# Minibinder substitutions against an actinomycete Pirin

This site on Pirin from Actinomycetes asks a binder to cover hydrophobic side chains on neighbouring helices while accommodating glutamates and a polar loop beside them. Burying the former releases water favorably, but burying polar groups is costly unless they find new partners. All structures and outcomes here are computed predictions rather than measurements.

Target sequence: MTAPHAVADASPGEILLEEFMAPLGLSQNALGRALRVPPRRINEIVHGNRSITPDTALRLARYFGTSAQFWLGIQQNYDLATSQRALGELLDDISPHPGIAA

Starting binder, 88 residues: MEEELIKELLRKLRSYLKTEKQRRQFYVLSLFAKENKEGFAELFEAVEKVEDEEVRERALRIILKKFGKIIVEGRFGREVIEEAERER

Predicted starting complex, target first:
């Protein structure tokens, strides 16, 4: 049916490329220059080979008018979804602490 | 206030989602809306004033599709509605 989490699996690089750079006509080289980072950093993020760090998130936030937390949250949600899939049922082997109440 | 208007905007946008790409765009927009509540509240109020339901629907889809550009370029309210009217 409709997925309960719309696009938590979208990589931060895909979001940066498709929802920000492409609509604004920004190349990776242009964004690298605007952020004062080597263009290779942008390329690696876009291709999923580099995470958005706090340093990058702060630069993106300044340039695009978001918070840094916006970019870090996207990265965090992606990392959680990815790790949850990799862990699979292994988490079921961990019992909650006995003192944790609902 | 601004939080309730944002929730209403997001509820209306959710009703128009048909593709996985639109759901991705909605997810990103919902995260960003929490960061720029004033801007999105103003945008929603402008959209709600449009009496033509088809124009309102197109305006909401424009917001969904182009939120990054709208945010950076400062396109709010009237400009989004004018674009929705032109895209017949």

At the start, binder helix 2 lays V28, L31 and F32 against target F70, while helix 5 covers target F20, P23 and L24. Each round modifies the incumbent, the best design so far, and is compared with it.

## 1. Q25->N and K69->H

The predicted grip of the Q25->N, K69->H variant loosens, and the starting design stays. Binder Q25 hydrogen-bonds to target E19, and binder K69 rests on target P23 and L24. The variant cannot be placed reliably, so neither substitution can be singled out.

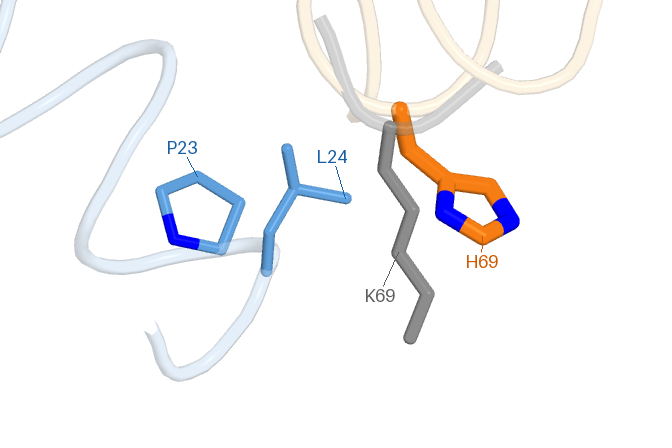
K69->H beside target P23 and L24, with the old side chain gray, the new one orange and target residues blue. Here and below, any dashes link polar atoms that lie close in one sampled model; some don't hold up in repeat predictions, and the text doesn't count them.

## 2. Y27->F and E73->V

Following Y27->F and E73->V, the modelled complex is less stable, and both are dropped. Phenylalanine lacks the hydroxyl of binder Y27, which hydrogen-bonds to target N77; binder E73 has no consistent contact. The variant's position is too uncertain to reveal a cause.

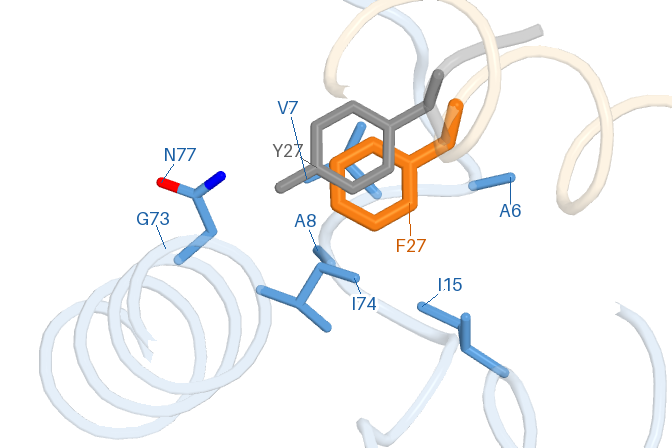
Y27->F among target V7, I15, I74 and N77.

## 3. N36->D and G39->K

N36->D with G39->K greatly strengthens predicted binding, giving a new incumbent. Neither original residue engages the target steadily. Binder D36 now sits against target T66 and S67, hydrogen-bonding to the S67 backbone and side chain, while binder K39 bonds to the target G65 backbone. Together they appear to fasten the binder to this loop.

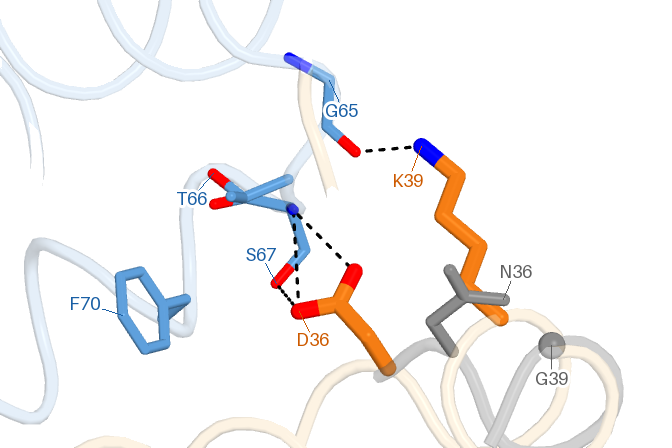
N36->D and G39->K beside target G65, T66 and S67.

## 4. D36->N and G74->R

The computed verdict on D36->N with G74->R is strongly destabilizing, so the incumbent stays. Binder N36 lets go of target T66 and S67, while binder position 74 has no lasting contact either way. A carboxylate probably accepts the loop's hydrogen bonds better than a neutral amide.

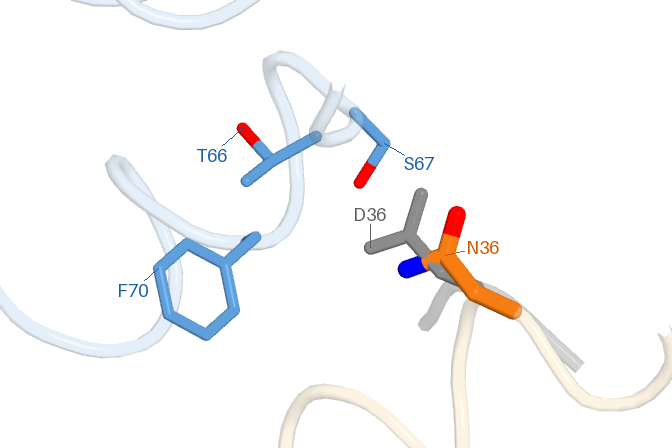
D36->N beside target T66, S67 and F70.

## 5. L17->V

L17->V is predicted to favor complex formation and is carried forward. Neither side chain at this binder loop position touches the target consistently, so the contacts leave the gain unexplained.

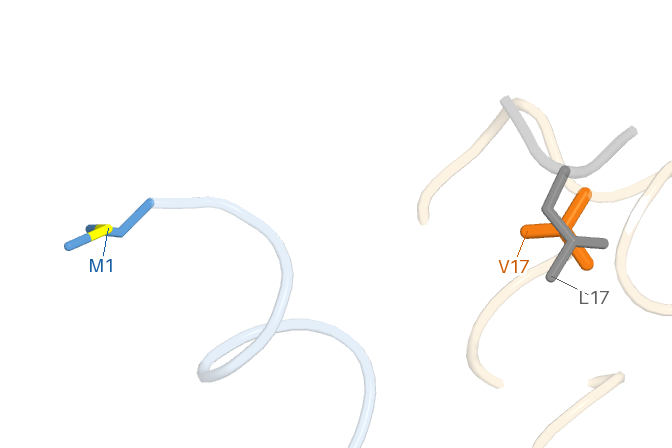
L17->V shown with target M1.

## 6. L31->W and D36->K

Predicted affinity following L31->W and D36->K turns out much lower, and both are discarded. Binder W31 still meets target F70 and G73 but trades I74 for N77. Binder K36 loses target T66 and S67, and binder K39 releases target G65. Losing the loop plausibly matters, though tryptophan's bulk may contribute.

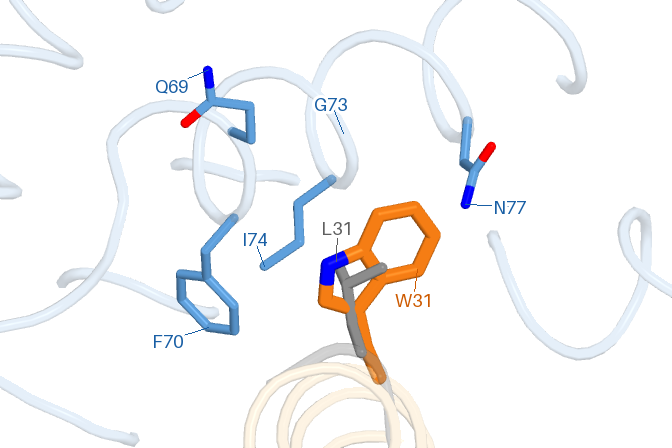
L31->W among target F70, G73, I74 and N77.

## 7. D36->H and K69->V

The modelled grip of the D36->H, K69->V variant loosens sharply, leaving the incumbent in place. Binder V69 preserves the contacts with target P23 and L24. Binder H36, however, gives up target S67 and only grazes G65, whose bond to binder K39 disappears. The loop again seems the likelier cause.

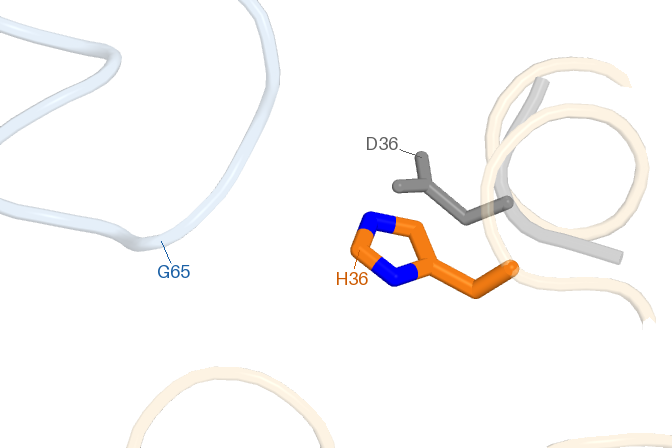
D36->H near target G65, with the old binder superposed on the new pose.

## 8. D36->N and G68->Q

Following D36->N and G68->Q, the predicted complex is far less stable, and neither is kept. In helix 5, binder Q68 improves on glycine's faint contact, bonding to the target E19 backbone and lying against F20 and P23. This apparently cannot offset the loop bonds lost at binder positions 36 and 39.

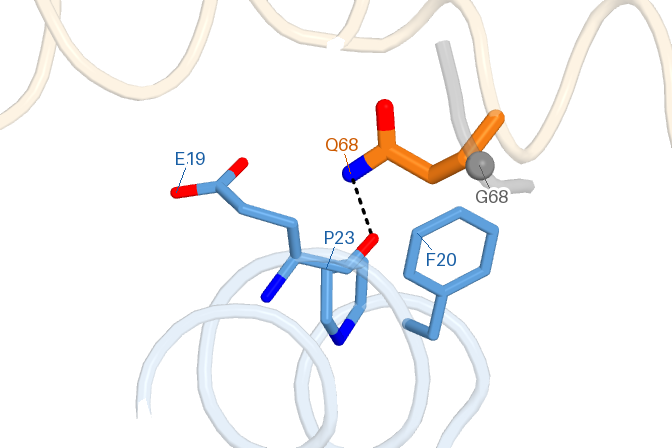
G68->Q beside target E19, F20 and P23.

## 9. K65->R and F67->P

K65->R with F67->P strengthens computed binding, and both join the incumbent. Binder position 65 loses a faint contact with target E19, and position 67 brushes E19 instead of F20. Binder V28 and V72 now reach target F20, so proline's constrained backbone may help reseat the helices, although its effect is not isolated.

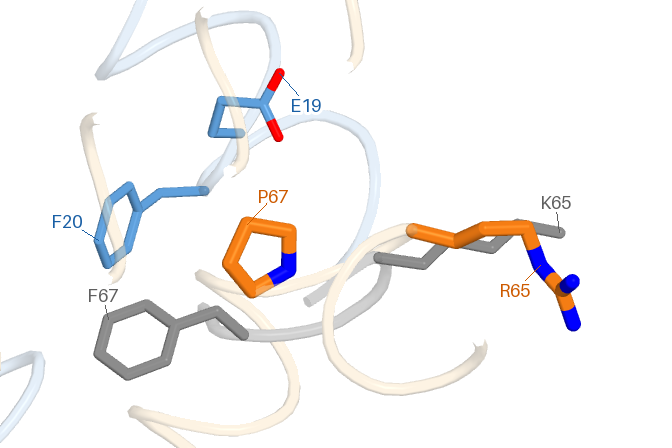
F67->P and K65->R near target E19 and F20.

## 10. I71->A

For I71->A, the predicted verdict is strongly destabilizing, and isoleucine stays. Binder I71 only skims target F64 and T66, and alanine loses even that. Binder V28 also leaves target F70, and binder L31 leaves target G73, suggesting that this helix 5 side chain supports the placement of helix 2.

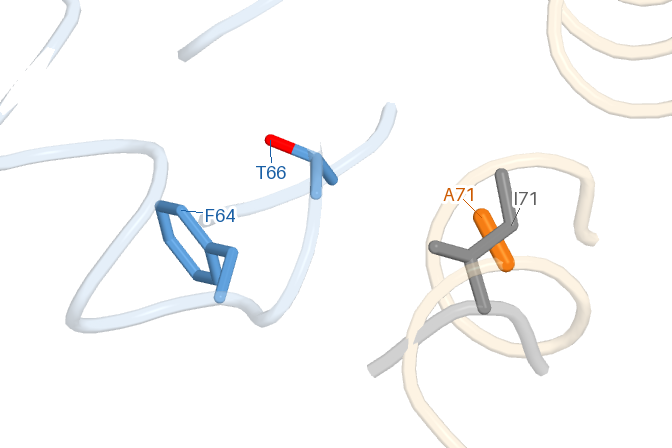
I71->A near target F64 and T66.

## 11. D36->N and F44->L

D36->N with F44->L is expected to disfavor complex formation, so the incumbent holds. Here binder N36 keeps the bond to the target S67 backbone but loses the side-chain bond and the packing. That partial hold may explain a milder penalty than in rounds 4 and 8. Binder position 44 makes no steady contact with either side chain.

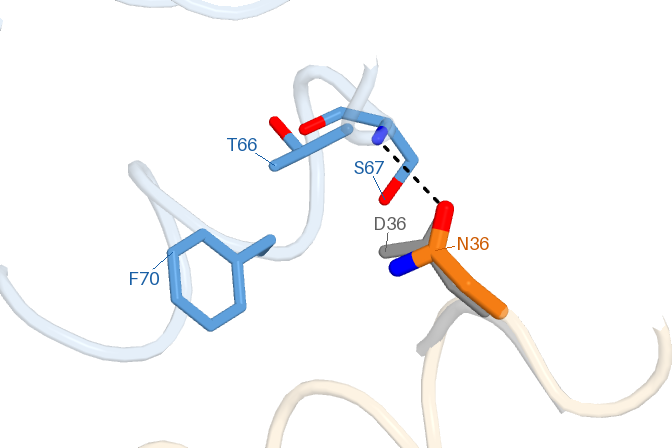
D36->N with target T66, S67 and F70.

## 12. Q25->S and G68->Y

Computed affinity following Q25->S and G68->Y is much lower, and both are dropped. The shorter binder S25 scarcely reaches target E19. Binder Y68 lies on target P23 and L24 but forfeits glycine's backbone-to-backbone hydrogen bond with E19. Either loss around this glutamate could be responsible.

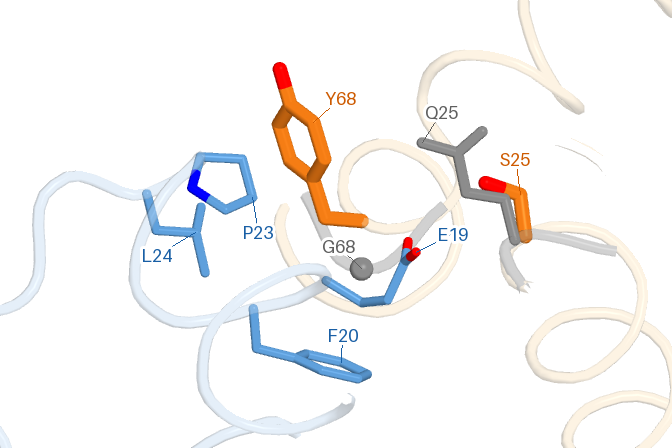
G68->Y and Q25->S beside target E19, F20, P23 and L24.

## 13. E20->D and Y27->F

The predicted grip of the E20->D, Y27->F variant neither tightens nor loosens appreciably, and the incumbent remains. Binder E20 sits near the like-charged target D9, whereas D20 just brushes target V7. Binder F27 loses the hydrogen bond to target N77 but nestles against I15, I74 and N77. That bond may be dispensable, or offset by new packing and reduced repulsion.

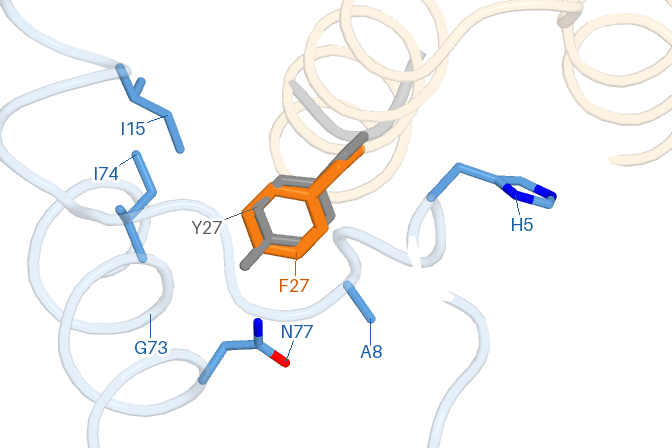
Y27->F among target A8, I15, I74 and N77.

## 14. L31->K and F32->Y

Following L31->K and F32->Y, the modelled complex is about equally stable, and neither is adopted. Binder K31 retains leucine's contacts with target F70, G73 and I74, presumably through its hydrocarbon stem. Binder Y32 keeps target F70 but loses T66.

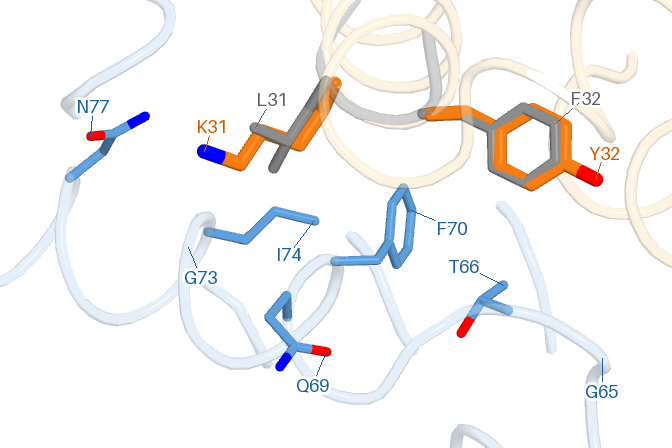
L31->K and F32->Y among target T66, F70, G73 and I74.

## 15. K34->M and E35->S

K34->M with E35->S leaves predicted binding essentially as is, and the incumbent stands. Binder position 34 sheds a marginal contact with target H5. Binder S35 still meets target Q69 and F70, suggesting that glutamate's charge is unnecessary there.

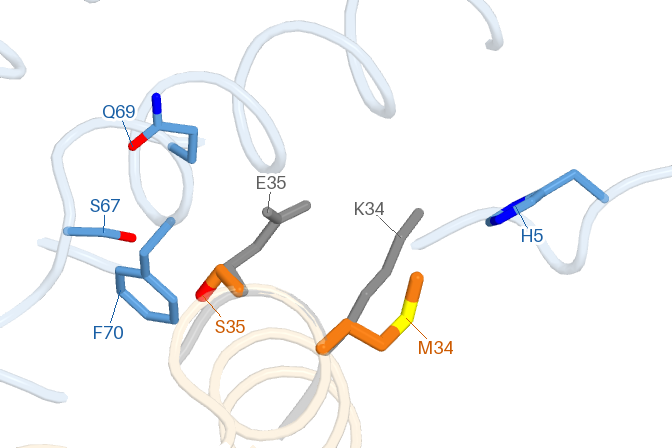
E35->S and K34->M near target H5, Q69 and F70.

## 16. F32->Y

The computed verdict on F32->Y alone is strongly destabilizing, so phenylalanine stays. Binder Y32 loses target T66 and only grazes F70, while binder V28, L31 and E35 lose target F70, G73 and Q69, respectively. The hydroxyl may unsettle helix 2 in this context; why it is tolerated alongside L31->K is unclear.

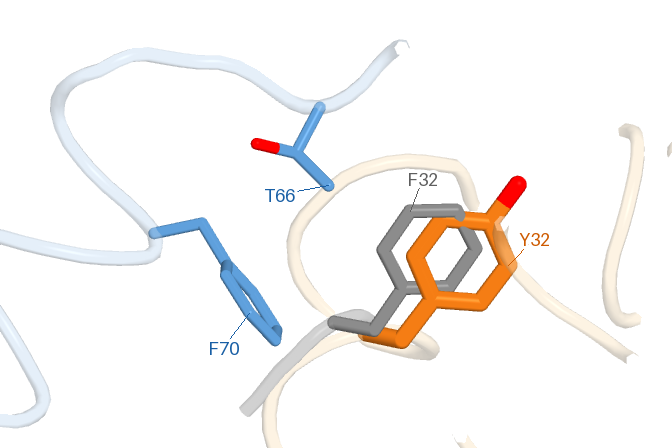
F32->Y beside target T66 and F70.

## 17. L31->W and D36->Y

L31->W with D36->Y is predicted to disfavor complex formation heavily, and both are rejected. Binder W31 loses target I74. Binder Y36 bonds to the target G65 backbone but abandons T66 and S67, apparently a poor replacement for aspartate's compact fit.

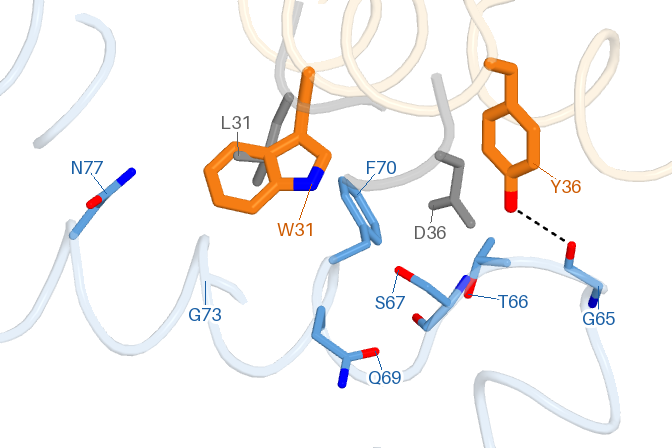
L31->W and D36->Y among target G65, S67, F70 and G73.

## 18. F32->L and K69->R

Predicted affinity following F32->L and K69->R turns out much lower, and neither is retained. Binder R69 adds target P23 to its contact with L24. Binder L32 keeps target F70, but both it and binder D36 lose their packing against target T66. Leucine may be too small to bridge helix and loop.

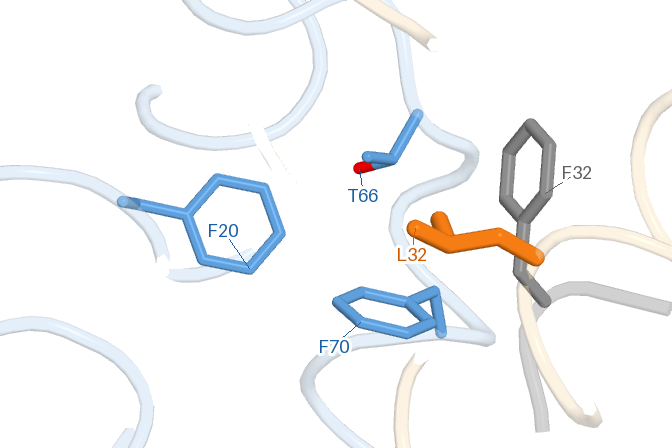
F32->L near target F20, T66 and F70.

## The best-ranked design

The round 9 design ranks highest, with far better predicted binding than the start. It carries L17->V, N36->D, G39->K, K65->R and F67->P.

Final sequence: MEEELIKELLRKLRSYVKTEKQRRQFYVLSLFAKEDKEKFAELFEAVEKVEDEEVRERALRIILRKPGKIIVEGRFGREVIEEAERER

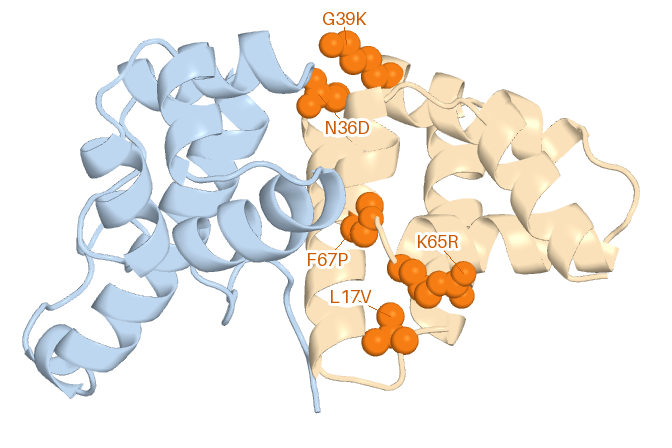
The final complex, with the target pale blue, the binder pale orange and side chains that differ from the start as orange spheres.

## What this target wants

The predictions favor a hydrophobic centre with polar attachments at its edges. Binder V28, L31 and F32 surround target F70, and binder V72 covers target F20, L24 and F64. At one edge, binder D36 offers a short carboxylate to target S67, while the long binder K39 reaches the target G65 backbone. Elsewhere, binder R24, never varied, forms salt bridges with target E14 and E19, and an aromatic ring at binder position 27 lies on target I15.

The models also favor keeping binder Q25 and G68 beside target E19, along with binder V17, I71 and the R65/P67 pair despite their scant direct contact. Binder positions 34 and 35 appear tolerant. The changes to avoid are replacing binder D36, which fares worse in every pairing tried, trimming I71 to alanine, and exchanging F32, which is tolerated only as tyrosine alongside K31.